The starting design is an antibody Fv directed at C-type lectin domain family 2 member A from Laurasiatheria. All structures and binding effects described here are computed predictions, not measurements.

Target sequence, possibly a single domain: MECPEKWIGARDKCFYFSDDTRNWTASRRFCSSQRSELAQIDTPEDMKFLKMCTGTSMHWIGLSRALGESWRWTDGATFNAWFEISGNGLFAFLNTDGVSSSRGLVDIKWICSKPRF

Starting design: VH: DVQLQESGPSLVKPSQTLSLTCSVTGDSDNSGELSWIRKFPGNRLEYMGFVTPDGRTDYNPSLKSRISITRDTSKNQYYLDLNSVTTEDTATYYCANGDLDYWGQGTLVTVSA VL: DIVLTQSPATLSVTPGNSVSLSCRASQSVSSFLHWYQQKSHESPRLLIKYASHLDSGIPSRFSGSGSGTDFTLSINSVETEDFGMYFCQQSYENPDTFGGGTKLEIK

Predicted complex (target, then binder):
Amino acid sequence: MECPEKWIGARDKCFYFSDDTRNWTASRRFCSSQRSELAQIDTPEDMKFLKMCTGTSMHWIGLSRALGESWRWTDGATFNAWFEISGNGLFAFLNTDGVSSSRGLVDIKWICSKPRF
Amino acid sequence: DVQLQESGPSLVKPSQTLSLTCSVTGDSDNSGELSWIRKFPGNRLEYMGFVTPDGRTDYNPSLKSRISITRDTSKNQYYLDLNSVTTEDTATYYCANGDLDYWGQGTLVTVSA
Amino acid sequence: DIVLTQSPATLSVTPGNSVSLSCRASQSVSSFLHWYQQKSHESPRLLIKYASHLDSGIPSRFSGSGSGTDFTLSINSVETEDFGMYFCQQSYENPDTFGGGTKLEIK
Repeated sequence: MECPEKWIGARDKCFYFSDDTRNWTASRRFCSSQRSELAQIDTPEDMKFLKMCTGTSMHWIGLSRALGESWRWTDGATFNAWFEISGNGLFAFLNTDGVSSSRGLVDIKWICSKPRF
Repeated sequence: DVQLQESGPSLVKPSQTLSLTCSVTGDSDNSGELSWIRKFPGNRLEYMGFVTPDGRTDYNPSLKSRISITRDTSKNQYYLDLNSVTTEDTATYYCANGDLDYWGQGTLVTVSA
Repeated sequence: DIVLTQSPATLSVTPGNSVSLSCRASQSVSSFLHWYQQKSHESPRLLIKYASHLDSGIPSRFSGSGSGTDFTLSINSVETEDFGMYFCQQSYENPDTFGGGTKLEIK
């Protein structure tokens, strides 16, 4: 129920904020090794918390798409577009201005999430 | 680190197809878009297009009728074919990853009779 | 296509002084603007990603700023290894486009 050491609890989730940088796929693999996903952002409260914690740093989150297809969360759920994702990339990251996209090969920090309870 | 290296002929005759290979080695994590960029004499850079890990492509509209970018995942190699070349296609050709943060060394291709 | 206009075309500087290089986009590219250095006979090297984020291993004397259409690369206390070409690139809209470059040379 409580979040593991180094994870930060917020409402119904535990979040891990990396100190290291990796591309999107390697970041996802790290989160999977922790029995988690790249960050799921389900509510405005989640978004507000994550923006507060990340400051000006870029962080991978759990959204991706194939070229020409809709965004999906790493657990397979279709993204219902409740926030904008800027750019024409295939992998989403949290930035100062909101959520942006890239081709996923740049090394940046990442966020993992998993259920708290 | 990821390393990219272009290979292919340095001289191609007009109207022929320019064919280049990009070989990728190192810690690639399969996020895996590969781009081709060329630099003309006079330092003008032109983005040519990319191929995704699943083989989908998006090409610069100016080249769309002549370009093909493909991959062979078993060899970790990527290919550029540019058809019907003219002397205006003389350039140094680079492959780079999808965010253009890793580039090959570049290969000069001259199109001349 | 989004046109990126870099100025000045050539910038002469004495090592130890600071410089700023400009890149102006023909329409907004948000923060999807990246800066590269290219020295003679070398491949482009990414310096700044997403307008202001230093790439790994790039000296802190480099910095980037701007959003929308106006972007600046700044080099504080230029070193002799900094001379060469500098390009901006946008990744906001297909096709990606590059600026015409600024040559940084010794005064």

Binder residues are marked HC (heavy chain) or LC (light chain), and unmarked residues belong to the target. Numbering is sequential along each chain.

The Fv sits over the target loop running from Arg103 to Asp107. HC Glu33 and LC Asp96 form salt bridges with Arg103, while HC Gly98 and HC Asp99 in CDR-H3 hydrogen-bond to the loop. CDR-H2 rests against Leu67, LC Tyr50 against Met58 and Phe93, and LC Phe32 against Ser86, Gly87 and Ser100.

## Mutant 1: HC Pro33

HC glutamate 33 to proline replaces a CDR-H1 residue that lies against Leu90 and pairs with Arg103. The predicted interface is far better than that of the starting design, and this mutant becomes the incumbent, the design on which further substitutions are made.

Proline only grazes both residues. HC Tyr47 loses its hydrogen bond to Arg103, and LC His53 gains one to the Thr56 backbone. These contacts do not explain so large a gain; proline may stiffen the loop or avoid the cost of burying a carboxylate.

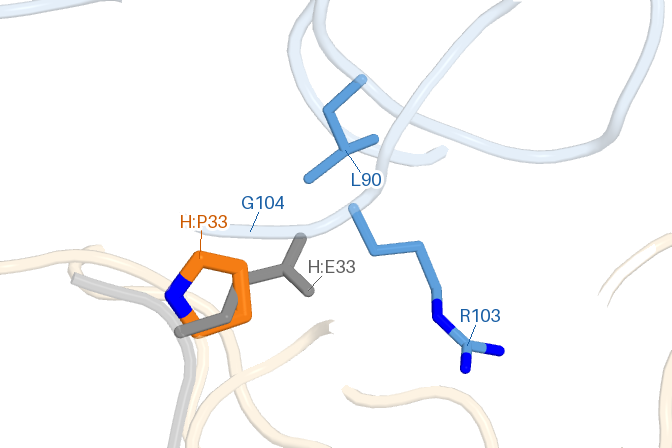
HC glutamate 33 to proline, with the old side chain gray, the new one orange, and target Leu90, Arg103 and Gly104 blue. Each close-up shows one of several predicted models, with close polar atoms joined by dashes; the discussion ignores those that don't recur across predictions.

## Mutant 2: HC Gly30

HC asparagine 30 to glycine removes a CDR-H1 side chain that brushes Asn23 and Leu105. The mutant is predicted to bind about as well, and the incumbent stays. Glycine makes no stable contact, suggesting that the original ones contribute little.

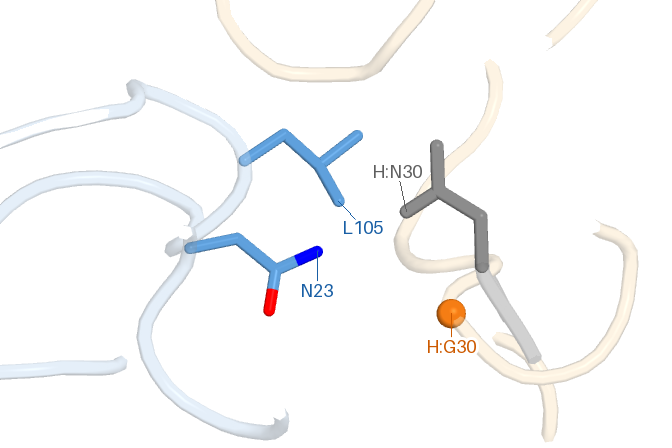
HC asparagine 30 to glycine, near target Asn23 and Leu105.

## Mutant 3: HC Tyr56

HC arginine 56 to tyrosine alters a CDR-H2 residue that rests on Leu67, hydrogen-bonds to its backbone and forms a salt bridge with Glu69. Next to the incumbent, modelled binding is far worse.

Tyrosine keeps only the packing against Leu67, and the bond from LC His53 to Thr56 disappears. The lost polar contacts need not be the cause: a rigid ring may fit poorly where a flexible chain lay.

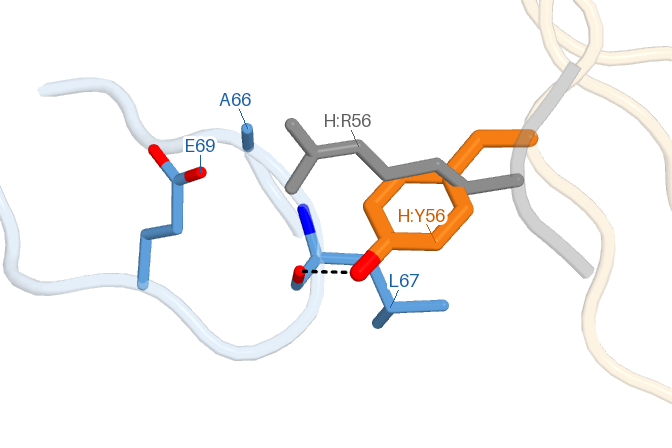
HC arginine 56 to tyrosine, near target Ala66, Leu67 and Glu69.

## Mutant 4: HC Glu99

HC aspartate 99 to glutamate lengthens a CDR-H3 residue that bonds to the backbone of Arg103 and Gly104 and lies against Arg103 and Val106. The computed effect on binding is unfavorable.

Glutamate retains the Arg103 bond and adds one to Ser102, but the Gly104 bond is lost, as is that from LC His53 to Thr56. The extra methylene probably moves the carboxylate out of register with the target backbone.

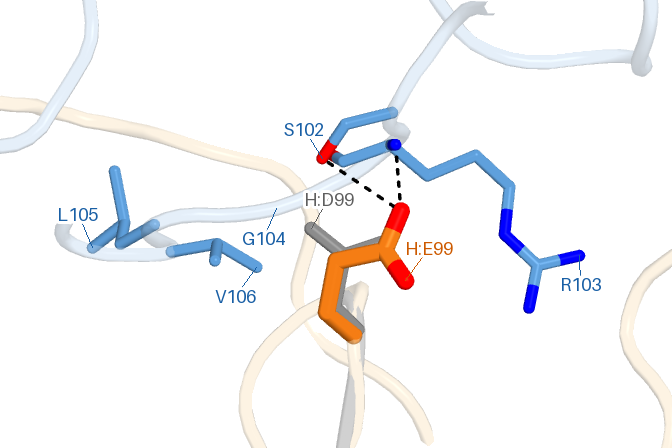
HC aspartate 99 to glutamate, beside target Ser102 through Val106.

## Mutant 5: HC Leu98

HC glycine 98 to leucine adds a side chain where the CDR-H3 backbone hydrogen-bonds to Arg103. The predicted interface is far worse than the incumbent's.

Leucine contacts Arg103 and Gly104, but the backbone bond is gone. HC Tyr47 regains its bond to Arg103, while LC Lys49 leaves Met58 and LC His53 leaves Thr56. The close approach to Arg103 likely depends on glycine's small size or backbone freedom.

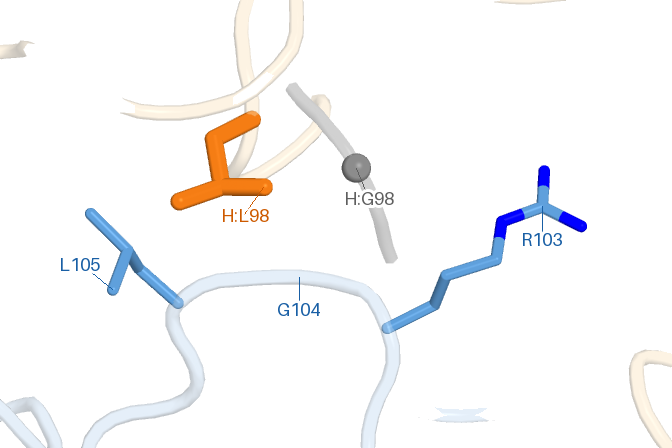
HC glycine 98 to leucine, near target Arg103, Gly104 and Leu105.

## Mutant 6: LC Lys50

LC tyrosine 50 to lysine exchanges the CDR-L2 ring lying on Met58 and Phe93 for a charged chain. This mutant is predicted to bind far worse. No reliable arrangement of the complex emerges, so its contacts are unknown, but lysine is plausibly a poor partner for this hydrophobic patch.

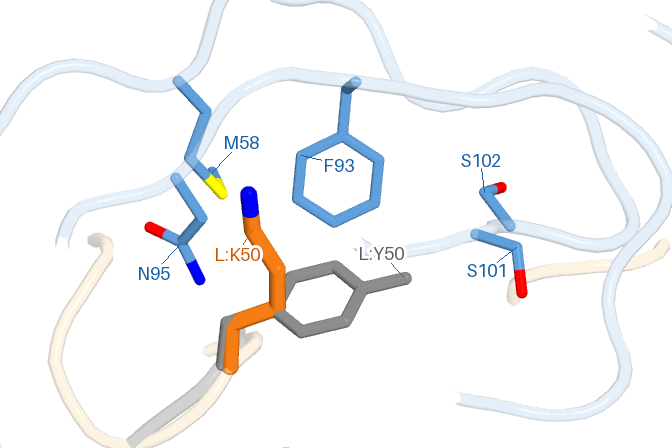
LC tyrosine 50 to lysine, overlaid on the earlier design's pose near target Met58, Phe93 and Asn95.

## Mutant 7: HC Phe98

HC glycine 98 to phenylalanine places a ring on the residue whose backbone bonds to Arg103. Compared with the incumbent, expected binding is far worse. The Fv cannot be placed with confidence, which may reflect too little room beside the target loop.

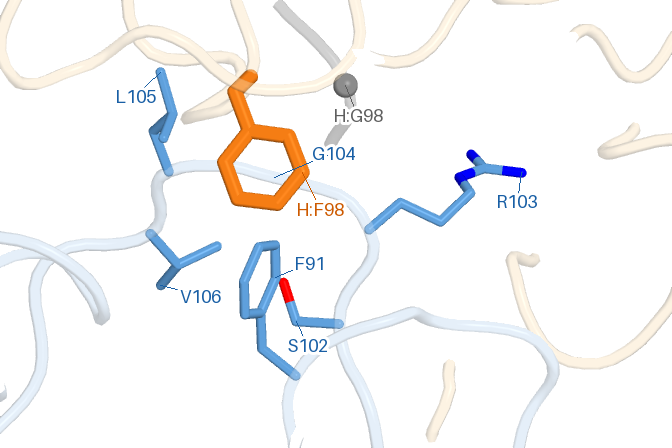
HC glycine 98 to phenylalanine, overlaid on the earlier design's pose near target Phe91 and Ser102 through Val106.

## Mutant 8: HC Trp98

HC glycine 98 to tryptophan puts a larger ring at the same backbone contact with Arg103. The computed effect is strongly unfavorable.

Tryptophan lies against Gly89, Leu90, Phe91 and Arg103 without the backbone bond. HC Phe50 and HC Asp99 lose hold of Arg103, while LC His34 and LC Tyr50 reach Leu105 and the latter bonds to Ser102. The ring appears to make room by rearranging the interface, at a cost its new contacts do not repay.

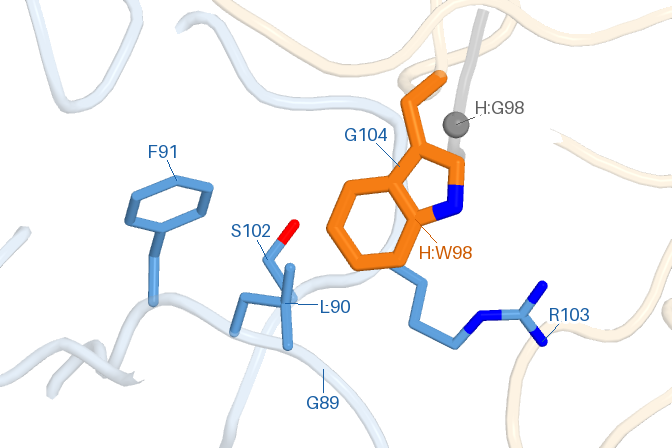
HC glycine 98 to tryptophan, near target Gly89, Leu90, Phe91 and Arg103.

## Mutant 9: LC Val91

LC serine 91 to valine changes a small CDR-L3 residue in marginal contact with Asn88. The modelled interface is far poorer than the incumbent's.

Valine only skims Asn88 and Arg103, yet the hydrogen bonds from HC Gly98 to Arg103 and HC Asp99 to Gly104 are lost. Its branched side chain may disturb the seating of CDR-H3, so a residue with little direct contact can still matter.

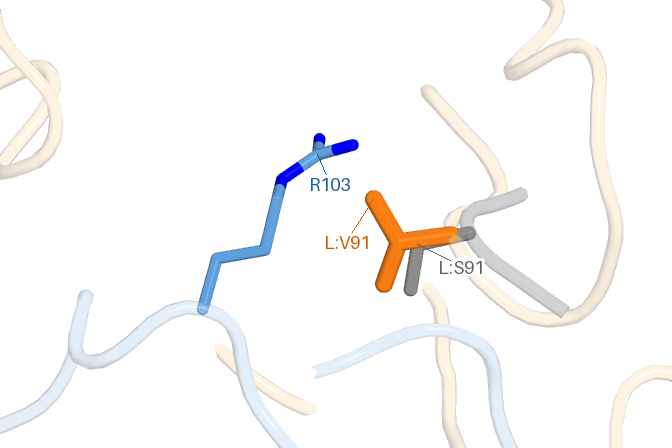
LC serine 91 to valine, near target Arg103.

## Mutant 10: LC Arg30

LC serine 30 to arginine extends a CDR-L1 residue that just reaches Asp97. The mutant is predicted to bind better and becomes the incumbent, retaining HC Pro33.

Arginine forms a salt bridge with Glu84 and a hydrogen bond with Ser86. Its length and positive charge likely recruit an acidic site beyond the reach of serine.

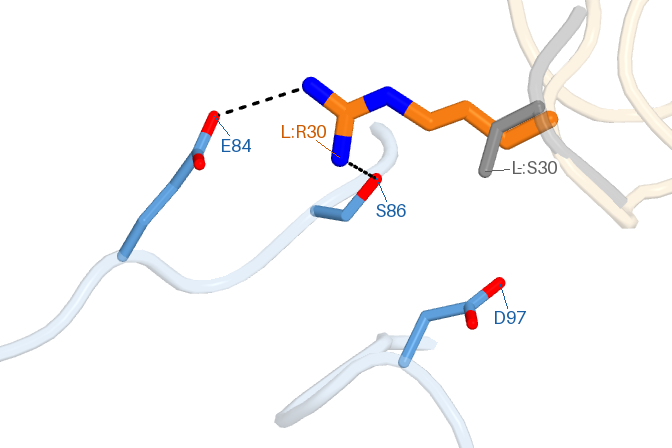
LC serine 30 to arginine, near target Glu84, Ser86 and Asp97.

## Mutant 11: HC Lys98

HC glycine 98 to lysine introduces a flexible, charged chain at the backbone contact with Arg103. Next to the new incumbent, predicted binding is far worse. The complex has no dependable geometry; crowding is a plausible cause, perhaps compounded by repulsion from Arg103.

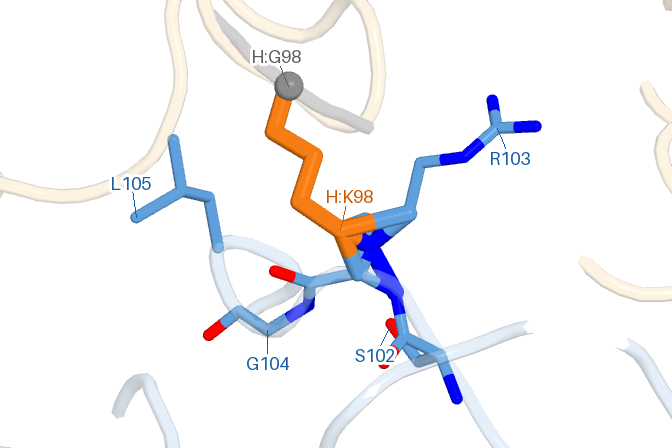
HC glycine 98 to lysine, beside target Ser102 through Leu105.

## Mutant 12: HC Met50

HC phenylalanine 50 to methionine replaces a CDR-H2 ring touching both Leu67 and Arg103. The computed effect is roughly neutral, and the substitution is not kept.

Methionine contacts Arg103 but not Leu67, and HC Pro33 settles against Arg103. A nonpolar neighbor for Arg103 seems sufficient here.

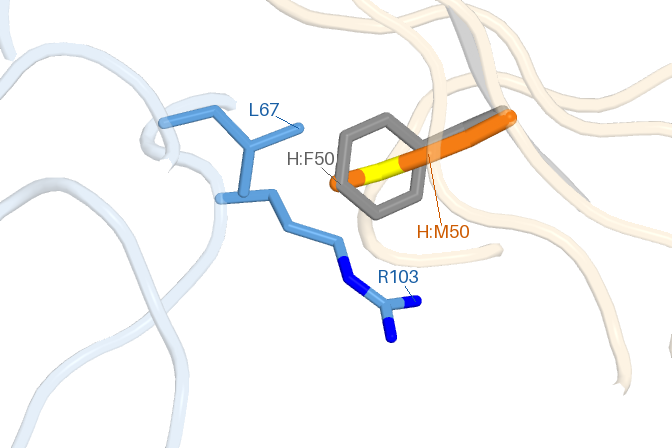
HC phenylalanine 50 to methionine, near target Leu67 and Arg103.

## Mutant 13: HC Lys29

HC aspartate 29 to lysine reverses the charge of a CDR-H1 residue paired with target Arg29. The predicted interface is about equal to that of the incumbent, which stays.

Lysine finds no lasting partner. The original salt bridge may be exposed to water, where such pairs often yield little net energy.

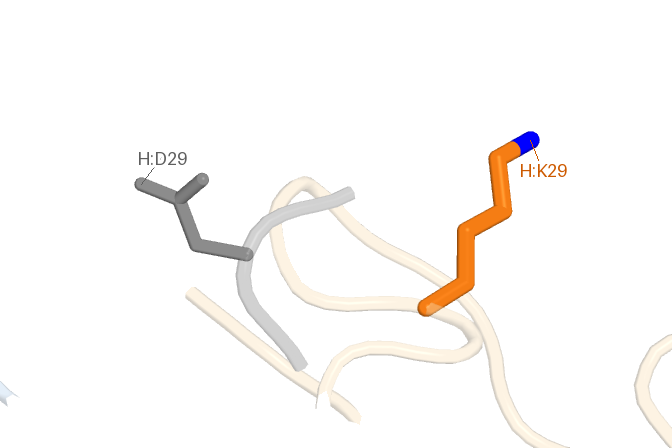
HC aspartate 29 to lysine, with the old binder overlaid on the new pose and no target residue close enough to draw.

## Mutant 14: LC Tyr96

LC aspartate 96 to tyrosine exchanges the CDR-L3 salt-bridge partner of Arg103 for a neutral ring. This mutant is expected to bind worse. Tyrosine hydrogen-bonds to Arg103 and lies against it, but these contacts apparently cannot replace a complementary charge.

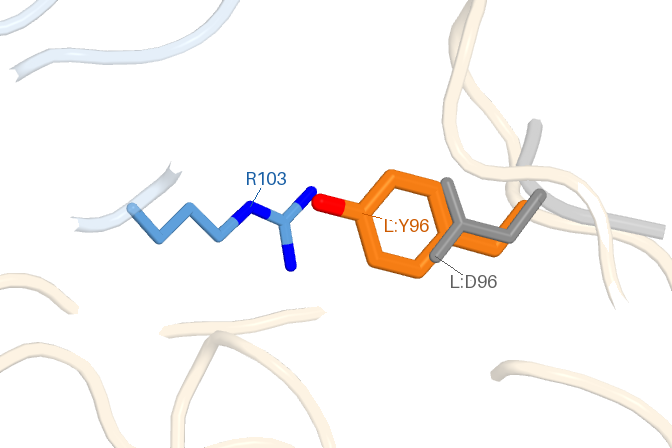
LC aspartate 96 to tyrosine, near target Arg103.

## Mutant 15: HC Arg98

HC glycine 98 to arginine adds a long, basic side chain where the backbone bonds to Arg103. Relative to the incumbent, modelled binding is worse.

Arginine instead contacts Gly104 and bonds to its backbone. HC Asp29 gains a bond to Asn23 and HC Pro33 meets Arg103, but HC Pro33, HC Asn97 and HC Asp99 all lose contacts with Leu105. The new bonds may partly offset the crowding, giving a smaller penalty than the other replacements of this glycine.

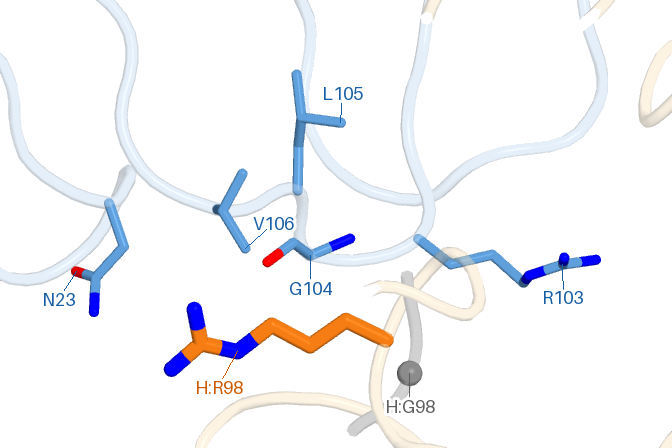
HC glycine 98 to arginine, near target Asn23 and Arg103 through Val106.

## Mutant 16: HC Leu50

HC phenylalanine 50 to leucine swaps the ring against Leu67 and Arg103 for a branched aliphatic group. The predicted effect is about neutral, leaving the incumbent in place. Like methionine, leucine keeps only the Arg103 contact, which suggests that aromaticity is dispensable here.

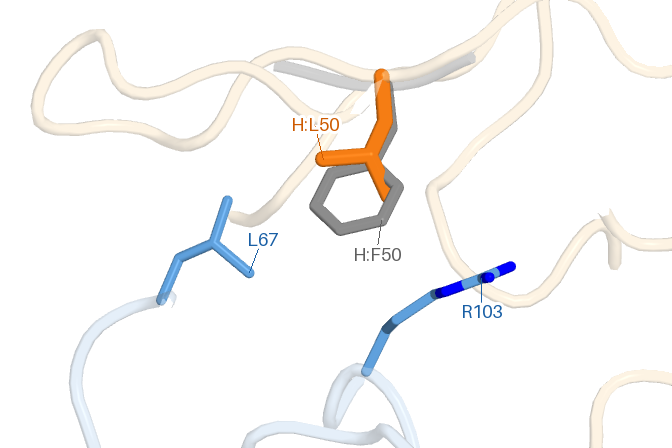
HC phenylalanine 50 to leucine, near target Leu67 and Arg103.

## Mutant 17: HC Gln101

HC aspartate 101 to glutamine alters a CDR-H3 residue in slight contact with Leu105, Val106 and Asp107. The computed interface is better than the incumbent's, and the substitution is carried forward.

Glutamine rests against Asp107 and hydrogen-bonds to both its side chain and backbone. The longer, neutral amide probably relieves repulsion between two acids while supplying a hydrogen-bond donor.

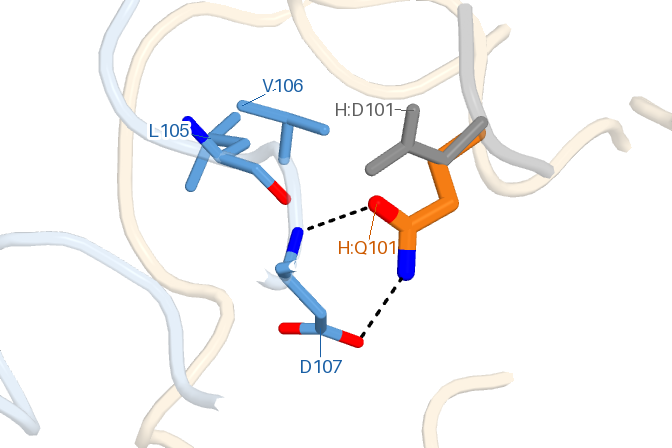
HC aspartate 101 to glutamine, near target Leu105, Val106 and Asp107.

## Mutant 18: HC Met56

HC arginine 56 to methionine replaces the residue that lies on Leu67, bonds to its backbone and pairs with Glu69. The mutant is predicted to bind about the same and is not adopted.

Methionine keeps only the packing, and HC Thr52 loses contact with Leu67. Tyrosine gives up the same polar contacts and fares far worse, so a flexible shape likely matters more than charge here.

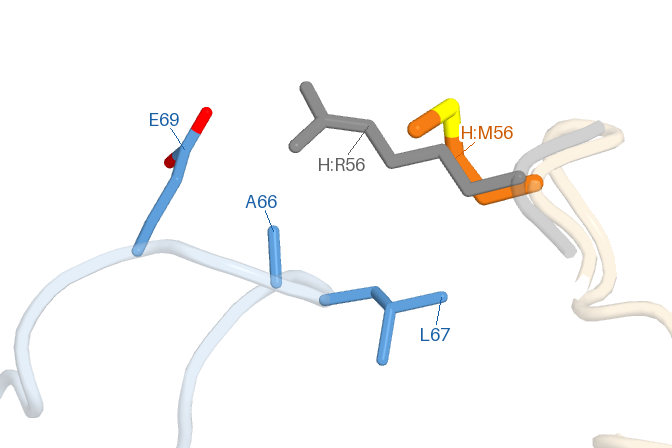
HC arginine 56 to methionine, near target Ala66, Leu67 and Glu69.

## Best design and target preferences

The best design is mutant 17, which combines HC glutamate 33 to proline, LC serine 30 to arginine and HC aspartate 101 to glutamine. It is predicted to bind far better than the starting design, and its interface is modelled with confidence.

Final design: VH: DVQLQESGPSLVKPSQTLSLTCSVTGDSDNSGPLSWIRKFPGNRLEYMGFVTPDGRTDYNPSLKSRISITRDTSKNQYYLDLNSVTTEDTATYYCANGDLQYWGQGTLVTVSA VL: DIVLTQSPATLSVTPGNSVSLSCRASQSVRSFLHWYQQKSHESPRLLIKYASHLDSGIPSRFSGSGSGTDFTLSINSVETEDFGMYFCQQSYENPDTFGGGTKLEIK

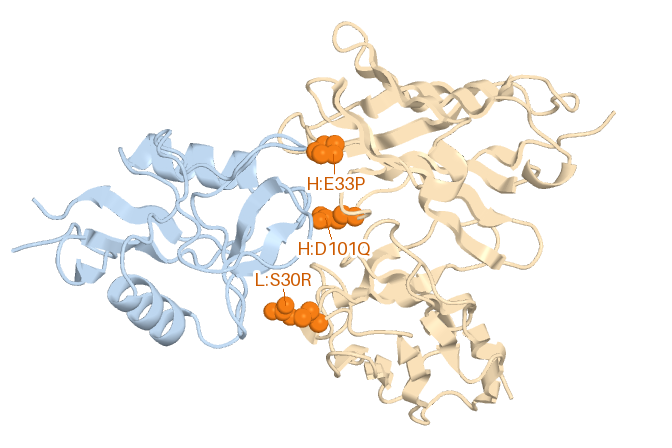
The whole final complex, with the target pale blue, the binder pale orange and the side chains that differ from the start as orange spheres.

The predictions favor a binder fitted closely to the target loop from Arg103 to Asp107: glycine at HC 98, the short aspartate at HC 99, a negative charge at LC 96 and a neutral amide at HC 101. Around this core, they favor proline over glutamate at HC 33, the small serine at LC 91, tyrosine at LC 50 against Met58 and Phe93, and arginine at LC 30 reaching Glu84. HC 50 accepts any of the nonpolar residues tried, HC 56 accepts flexible arginine or methionine, and HC 29 and HC 30 each tolerate the one substitution made.

The predictions argue against added bulk at HC 98, glutamate at HC 99, valine at LC 91, lysine at LC 50, and tyrosine at HC 56 or LC 96. New contacts appear most useful when they leave the hydrogen bonds around Arg103 and Gly104 in CDR-H3's grasp.